The starting design is an antibody Fv that sits across a helix and several loops of a DUF7678 domain-containing protein, mostly through its heavy chain. Nobody measured binding here: every structure and effect described comes from a structure prediction model.

The target sequence is: MKITIKKLGQYPWREGTVEGHHFQAAVYDEPSVYGINEGRISKLMVWDEAKRQGRRGYSRTTLMNYDRGWDIEPEARHKALIDELVSYLENLPPYEN

The starting Fv is: VH: QVQLQQPGTDLVKPGASVKLSCKASGYSFTNYDMHWVKQRPGQGLEWIGNISPLLGRINQNEKFKNKATLTVDKSSSTAYMHLSSLTSEDSAVYYCAIRRNLAAYWGQGTTLTVSS VL: DIVMTQSQKFMSTSVGDRVSVTCKASQNIDNALAWYQQKPGQSPKALIYSASTRVSGVPDRFTGSGSGTDFTLTISDVQSEDLTEYFCEQLSSAPYTFGGGTKLEIK

The predicted pose of the binder on its target:
Amino acid sequence: MKITIKKLGQYPWREGTVEGHHFQAAVYDEPSVYGINEGRISKLMVWDEAKRQGRRGYSRTTLMNYDRGWDIEPEARHKALIDELVSYLENLPPYEN
Amino acid sequence: QVQLQQPGTDLVKPGASVKLSCKASGYSFTNYDMHWVKQRPGQGLEWIGNISPLLGRINQNEKFKNKATLTVDKSSSTAYMHLSSLTSEDSAVYYCAIRRNLAAYWGQGTTLTVSS
Amino acid sequence: DIVMTQSQKFMSTSVGDRVSVTCKASQNIDNALAWYQQKPGQSPKALIYSASTRVSGVPDRFTGSGSGTDFTLTISDVQSEDLTEYFCEQLSSAPYTFGGGTKLEIK
Repeated sequence: MKITIKKLGQYPWREGTVEGHHFQAAVYDEPSVYGINEGRISKLMVWDEAKRQGRRGYSRTTLMNYDRGWDIEPEARHKALIDELVSYLENLPPYEN
Repeated sequence: QVQLQQPGTDLVKPGASVKLSCKASGYSFTNYDMHWVKQRPGQGLEWIGNISPLLGRINQNEKFKNKATLTVDKSSSTAYMHLSSLTSEDSAVYYCAIRRNLAAYWGQGTTLTVSS
Repeated sequence: DIVMTQSQKFMSTSVGDRVSVTCKASQNIDNALAWYQQKPGQSPKALIYSASTRVSGVPDRFTGSGSGTDFTLTISDVQSEDLTEYFCEQLSSAPYTFGGGTKLEIK
């Protein structure tokens, strides 16, 4: 599975791609009850940019959104992808490393 | 709907071991940690620990460090708690629970009786 | 470990009354507190999380308040089905701990 990642601004934000899908995450150094699986990720969104259509602006297709609770759970076809991304983010070193 | 199915009762002898089960349905099993809680008759509730079905991470109350072992089987959406070296102090109702968006959902509980 | 104290084990009330159940934490837990109802022979049922947020489907006669160390569950217009036991739980740090319980009884 191909994942790219970099810091986004300041702690705890990160952004990147997973199999070509965009993601943005708040990954804390310590777990909490607010995180996915009570872990380190308190916010995570994964999305695709829609193709431009005529004079309309870009739109976004959201694959999942977690914001201290599930807002949009991934559909079954995306679940394995999202689970692997979550596992990857959980295993990141502390932010300052 | 969230459902956590536990066997209603189990009777075991002192010194034996038991493996309590909690079968989950109505949600994505890997989205939430499974928690285990002990309640003795006339006693309060005691948090035993939790396990992440996705990550395998276990947090456990030190009191139960050498008593309880938590595992999951993702293929059957089932969480397990193994209790070893049973004594009468282990006679209790044991609940599994998840927190979905901070709201807790509890199984029906298994009443364990350790009797000589 | 954070000790959660429910100082009253029993409280007498009548249908239609307003009653308040208290819970005190041994240290600051911000708003990381849940309230549960437990009827005899049943598992706990969540009423309140984050100190004051009602679980979906819980009647609005149940109100949670407080932060820091002192928390209150208030039941307005008590119904006969409310005459049972209530527990608080802190979720600030593991091991998560519960209050000893408060049983509401008919006066």

Numbering runs sequentially along each chain and follows no antibody scheme. In CDR-H1, heavy Thr30 hydrogen-bonds to target Asn37, Lys79 and Asp83, while heavy Asn31 bonds to Glu73 and Lys79 and joins heavy Tyr32 against Trp70. Heavy Asp33, His35 and Arg99 surround target Glu38. CDR-H2 lays heavy Leu54, Leu55 and Arg57 along the target helix, and heavy Leu102 and light Tyr96 meet the loop around target Val33. Each mutant is compared with the parent, meaning the best design so far.

Heavy D33H + L54H is expected to reduce affinity sharply. Heavy Asp33 lies against target Asn37 and the like-charged Glu38, and heavy Leu54 covers Asn37, Asp83 and Val86. Removing a repulsion sounds sensible, but the model cannot place this mutant reliably. A polar ring may be a poor substitute for leucine beside target Val86.

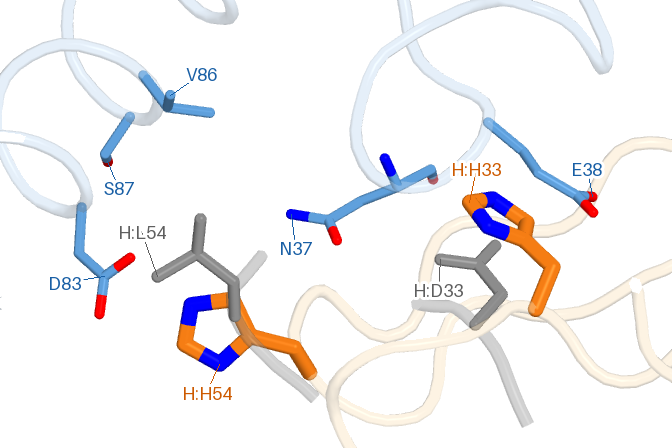
Heavy D33H + L54H near target Asn37, Glu38, Asp83 and Val86, with old side chains in gray, new ones in orange and target residues in blue. Only one of the repeated predictions is pictured each time, with dashes for its possible hydrogen bonds; the text counts only contacts that most of the models share.

With heavy T30S + N31V, predicted binding is much weaker, and no dependable pose emerges. Serine keeps the hydroxyl of heavy Thr30, but valine cannot make the side-chain hydrogen bonds that heavy Asn31 offers target Glu73 and Lys79, a plausible cost.

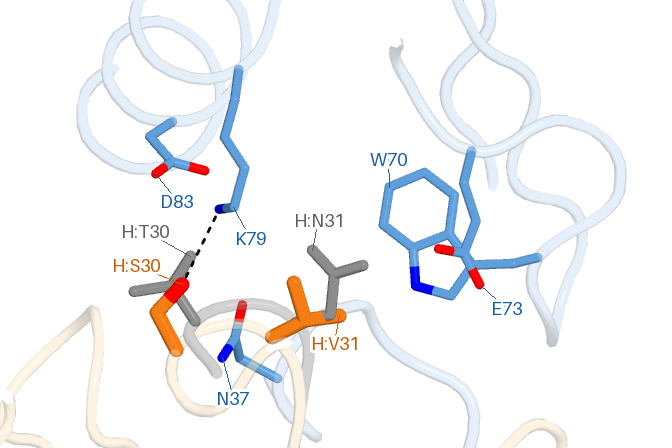
Heavy T30S + N31V beside target Asn37, Trp70, Glu73, Lys79 and Asp83.

Heavy N31D + S52R is far less likely to bind, by the model. Aspartate gives up the amide donor and brings negative charge near target Glu73. Heavy Ser52, in CDR-H2, only grazes target Asn37, yet there may be no room for arginine. The pose is too uncertain to distinguish these possibilities.

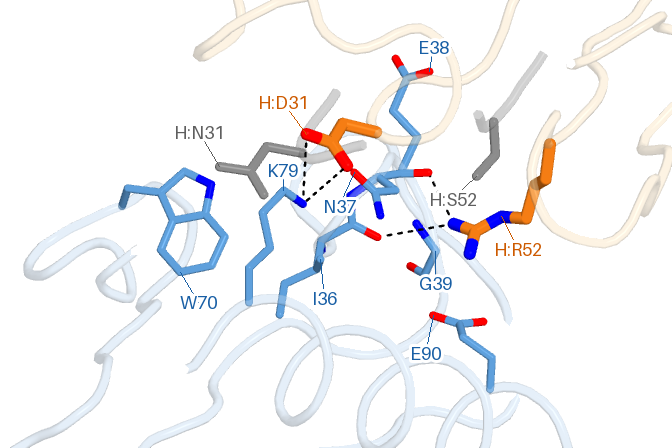
Heavy N31D + S52R with target Asn37, Glu38, Trp70 and Lys79.

The heavy L54N + R57S pair is predicted to be very harmful. It makes the leucine against the helix polar and removes heavy Arg57's salt bridge to target Glu90. Either could explain why the model finds no convincing placement.

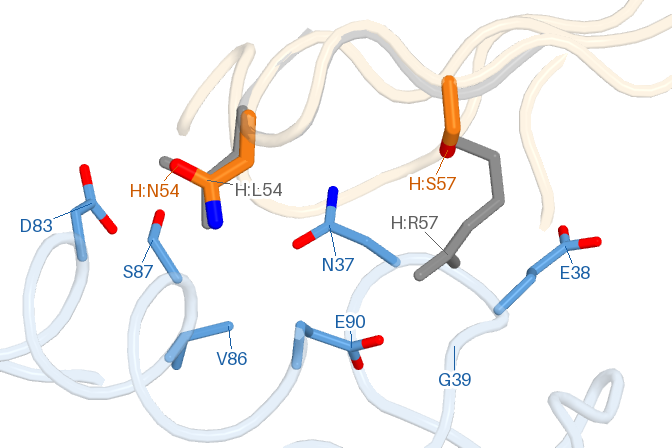
Heavy L54N + R57S, laid onto the parent's pose, near target Asp83, Val86, Ser87 and Glu90.

For heavy L55Y + L102F, the modelled interaction gets much weaker. Heavy Leu55 rests on target Ser87 and Glu90, and heavy Leu102, in CDR-H3, on Val33 and Tyr34. Flat, bulky rings may fit these surfaces less well, though there is no reliable pose to check.

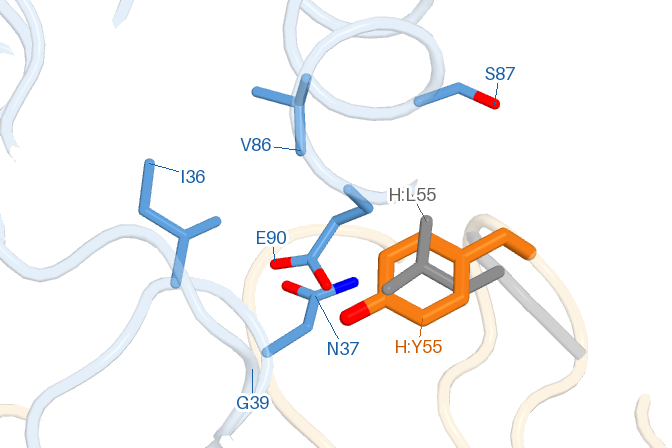
Heavy L55Y beside target Val86, Ser87 and Glu90.

Heavy S28T + D33R is expected to enhance affinity. Where heavy Ser28 only brushes target Lys79, threonine leans on it and hydrogen-bonds to Glu73. Heavy Arg33 keeps the contact with target Asn37 and Glu38 and adds hydrogen bonds to Asn37, one from its own backbone and one to the target's. No salt bridge appears, but replacing the acid beside Glu38 probably helps.

Elsewhere, heavy Tyr32 gains a backbone bond to target Asn37 and heavy Arg57 a bond to Asn91, while heavy Thr30 lets go of Asp83 and heavy Leu54 of Asn37. The credit cannot be split between the edits, and both go into the new parent.

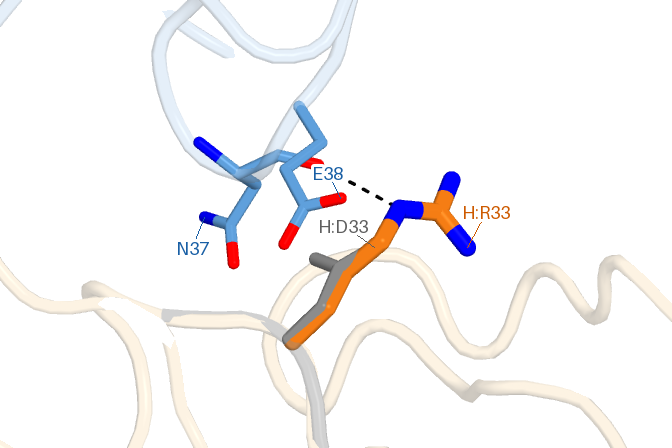
Heavy D33R next to target Asn37 and Glu38.

After heavy N31D + R33F, predicted binding is far weaker, with the Fv's position unresolved. Phenylalanine has neither the charge nor the side-chain donors that heavy Arg33 presents to target Asn37 and Glu38, and aspartate again lands near Glu73. This acidic surface probably suits neither edit.

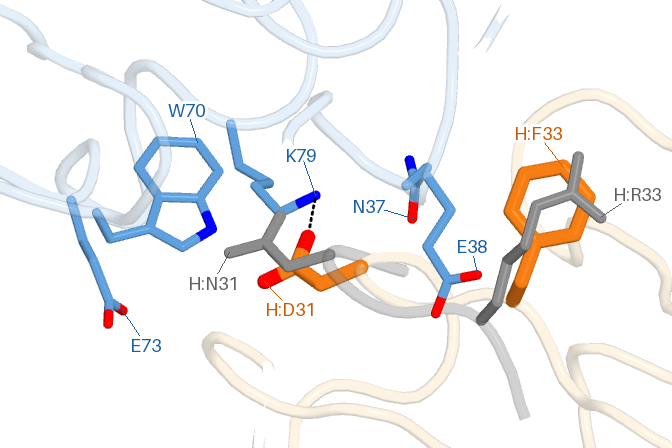
Heavy N31D + R33F with target Asn37, Glu38, Trp70, Glu73 and Lys79.

Heavy L54V + light Y96W is predicted to be strongly harmful. The shorter valine still touches target Asp83 but no longer reaches Val86. In CDR-L3, tryptophan meets target Val33 just as tyrosine does. The lost hydrophobic contact is the visible suspect, although the larger ring could contribute.

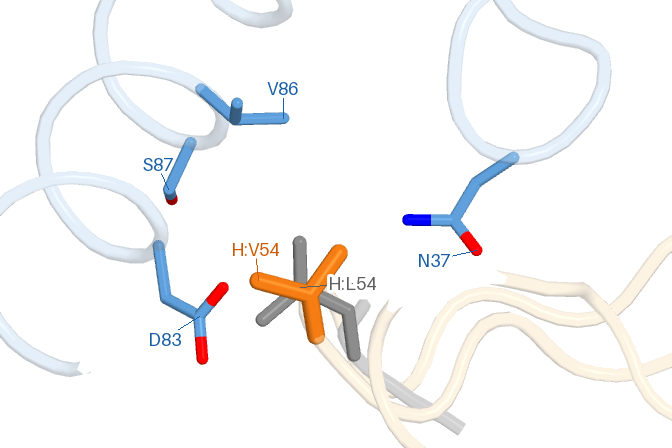
Heavy L54V near target Asn37, Asp83, Val86 and Ser87.

Heavy N31Q + L54A leaves the Fv much less likely to bind, by the model, which settles on no clear pose. Glutamine keeps the amide but may overshoot target Glu73 and Lys79, and alanine is probably too short to cover Asp83 and Val86.

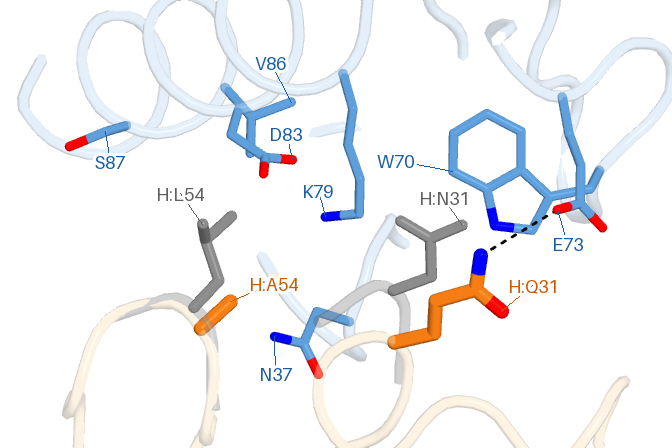
Heavy N31Q + L54A among target Trp70, Glu73, Lys79, Asp83 and Val86.

With heavy R33H + L55F, the modelled interaction gets much weaker. Histidine is shorter than arginine and mostly neutral beside target Glu38, while phenylalanine puts a rigid ring where leucine meets Ser87 and Glu90. Both explanations are tentative, since the placement is unreliable.

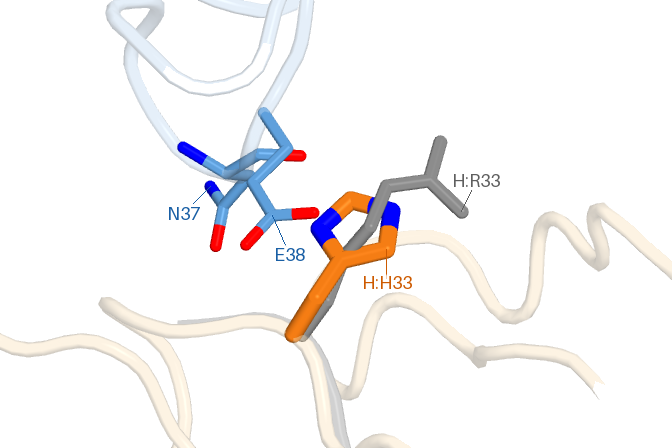
Heavy R33H alongside target Asn37 and Glu38.

Heavy L54S + L102F is expected to reduce affinity greatly, and yields no trustworthy pose. Serine removes the hydrophobic bulk facing target Val86, and phenylalanine reshapes the contact with Val33 and Tyr34. Neither edit is tested alone, so the blame stays shared.

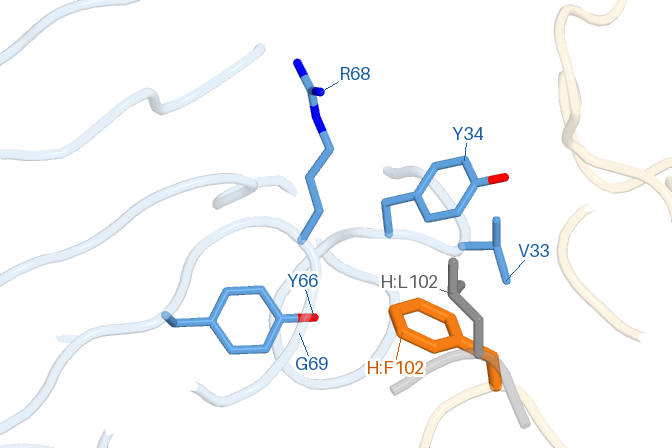
Heavy L102F near target Val33, Tyr34 and Gly69.

For heavy N31H + N50Y, predicted binding is much weaker. Histidine can hydrogen-bond, but perhaps not with the geometry asparagine offers target Glu73 and Lys79. Heavy Asn50, in CDR-H2, sits just within reach of target Glu38, where tyrosine could crowd its neighbours. The model is unsure how this mutant would dock.

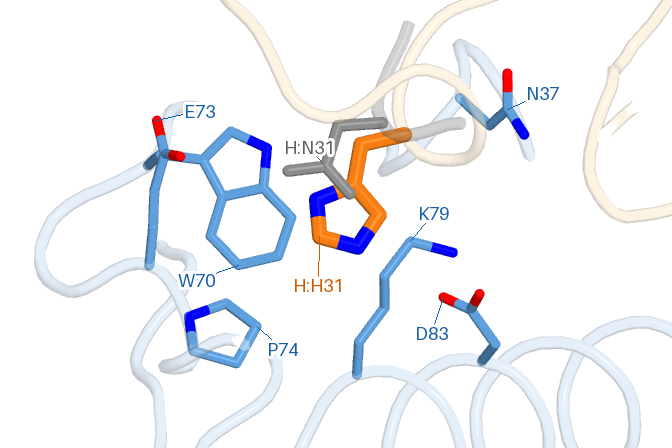
Heavy N31H with target Trp70, Glu73 and Lys79.

Heavy A104L + light S92K is predicted to be helpful. Neither position, in CDR-H3 and CDR-L3 respectively, touches the target consistently before or after, so direct contacts do not explain the gain. Nearby, heavy Arg99 now lies against target Glu38, its salt-bridge partner, and light Leu91 meets Val33. Heavy Asn101 loses its hold on target Gly69 and Trp70, and heavy Arg33's backbone stops bonding to Asn37. The loops may have settled differently. Both edits are carried into the parent.

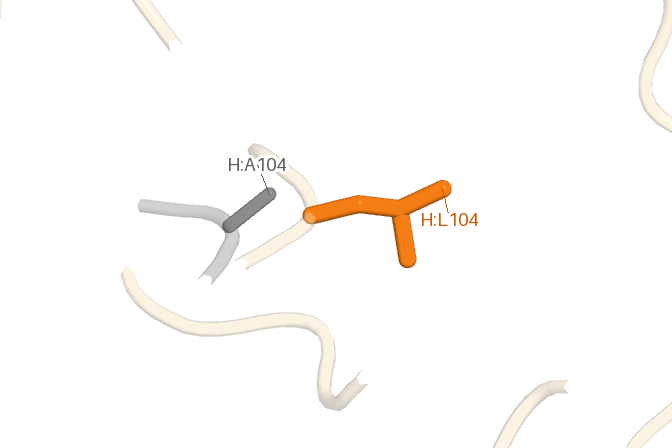
Heavy A104L, with no target residue close enough to be drawn.

Heavy T30Y + N31R is far less likely to bind, by the model. Both new side chains engage target Asp83, tyrosine by a hydrogen bond and close contact, arginine by a salt bridge. Their predecessors' contacts with target Asn37, Trp70, Glu73 and Lys79 vanish, as do heavy Thr28's contacts and heavy Tyr32's backbone bond. A new salt bridge apparently cannot repay the loss of that network.

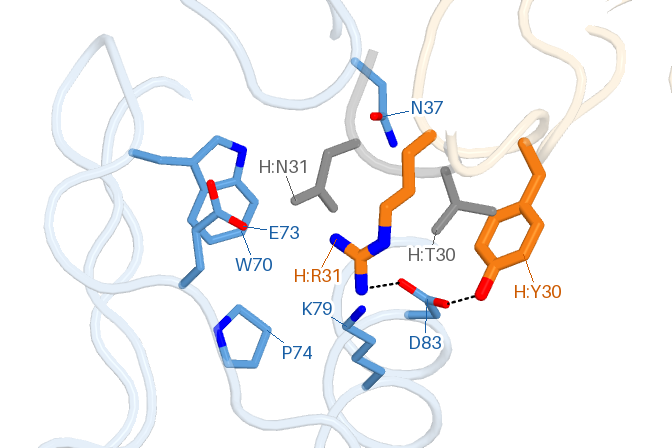
Heavy T30Y + N31R around target Trp70, Glu73, Lys79 and Asp83.

Heavy H35I + N50R is expected to reduce affinity steeply. Isoleucine cannot reproduce heavy His35's hydrogen bond to target Glu38. Arginine could pair with that acid in principle, but heavy Arg33 and Arg99 are already there, so space and charge may work against it. No firm pose is available to confirm this.

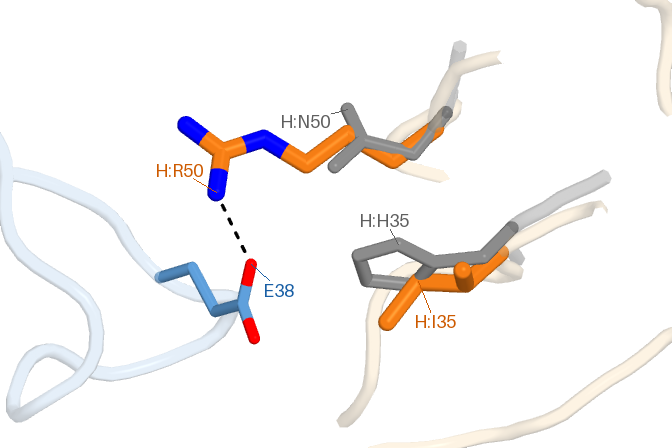
Heavy H35I + N50R around target Glu38.

With heavy N31S + L55F, the modelled interaction gets far weaker. Phenylalanine keeps leucine's contacts and extends to target Asn37 and Val86, and heavy Ser52 and the backbone of heavy Ser31 both bond to Asn37. However, serine no longer engages target Trp70, Glu73 or Lys79, heavy Thr28 comes away, and heavy Thr30 loses Lys79. Broader coverage of the helix does not seem to compensate.

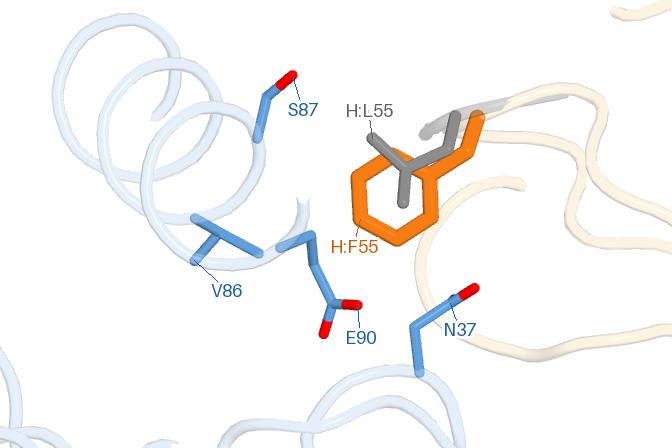
Heavy L55F against target Asn37, Val86, Ser87 and Glu90.

Heavy N31F + R33H is predicted to be very harmful. Phenylalanine nestles against target Trp70, Pro74 and Ile82, and histidine hydrogen-bonds to Asn37 and Glu38. Heavy Asn50 and Ser52 gain bonds to Glu38 and Asn37 respectively, and heavy Arg100 forms a salt bridge with target Glu73. Yet heavy positions 28, 30 and 31 lose their hydrogen bonds to Glu73 and Lys79, and heavy Tyr32 its bond to Asn37. Which contacts form seems to matter more than how many.

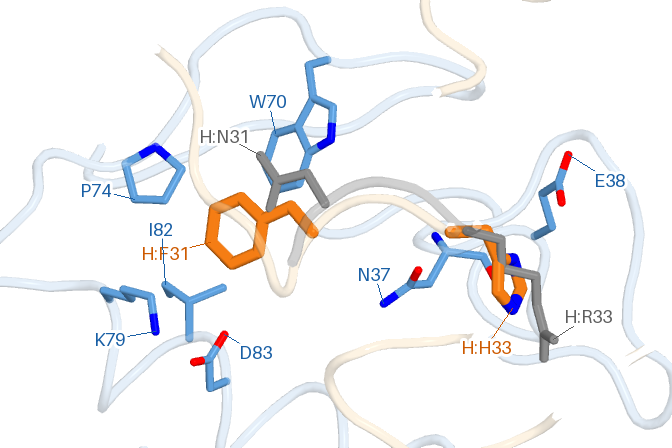
Heavy N31F + R33H with target Asn37, Glu38, Trp70, Pro74 and Ile82.

For heavy T28Q + N31I, predicted binding is weaker, though the drop is more moderate. Glutamine stays against target Lys79 but trades Glu73 for the backbone of Pro74. Isoleucine keeps Trp70 while giving up the bonds to Glu73 and Lys79. Heavy Ser52 picks up target Asn37 as heavy Tyr32's backbone releases it. Heavy Thr30 still holds Lys79, which may soften the loss.

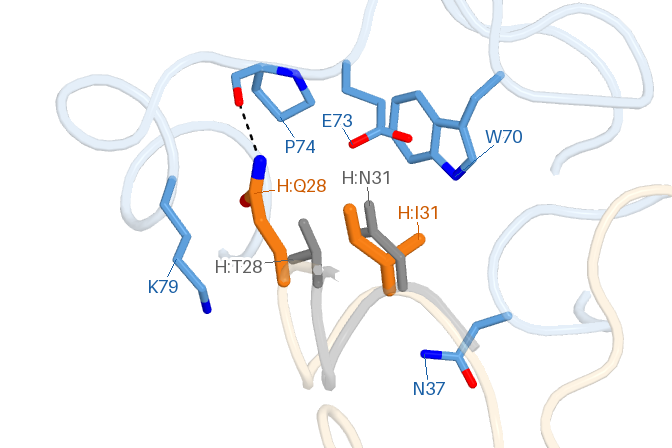
Heavy T28Q + N31I near target Trp70, Glu73, Pro74 and Lys79.

The best design overall carries heavy S28T + D33R + A104L and light S92K. Its predicted binding is much stronger than the starting Fv's, and the model is confident in the interface.

Its sequence is: VH: QVQLQQPGTDLVKPGASVKLSCKASGYTFTNYRMHWVKQRPGQGLEWIGNISPLLGRINQNEKFKNKATLTVDKSSSTAYMHLSSLTSEDSAVYYCAIRRNLALYWGQGTTLTVSS VL: DIVMTQSQKFMSTSVGDRVSVTCKASQNIDNALAWYQQKPGQSPKALIYSASTRVSGVPDRFTGSGSGTDFTLTISDVQSEDLTEYFCEQLKSAPYTFGGGTKLEIK

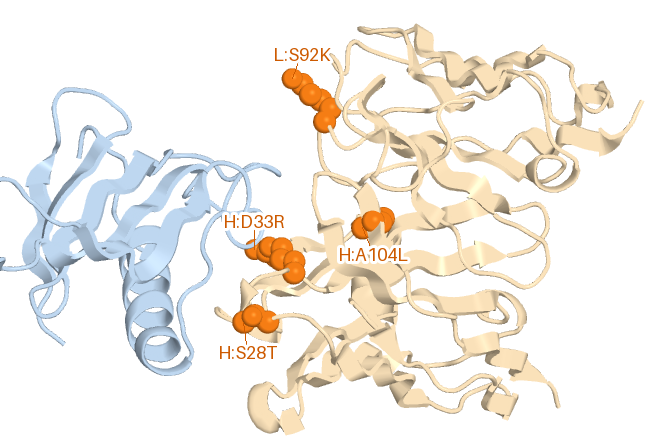
The whole final complex, with the target in pale blue, the Fv in pale orange and side chains that differ from the start as orange spheres.

For this target, the predictions favor compact polar side chains in CDR-H1. Heavy Thr28, Thr30 and Asn31 share the hydrogen bonds to target Glu73 and Lys79, while heavy Asn31 and Tyr32 cover Trp70. Around target Asn37 and Glu38, they favor donors and positive charge, supplied by heavy Arg33, His35 and Arg99.

Along the helix, the model prefers leucines at heavy 54 and 55, with heavy Arg57 reaching target Asn91. The Val33 and Tyr34 loop takes hydrophobic contact from heavy Leu102, with light Leu91 and Tyr96 also on Val33. Heavy Leu104 and light Lys92 appear to help indirectly, as a pair.

The predictions argue against replacing heavy Asn31, keeping an acid at heavy 33, shortening heavy Leu54 or making it polar, putting aromatics at heavy 55 or 102, and adding bulk at heavy 50 or 52. Every edit was tested alongside another, so these are patterns across mutants, and the repeated ones at heavy 31 and 54 are the best supported.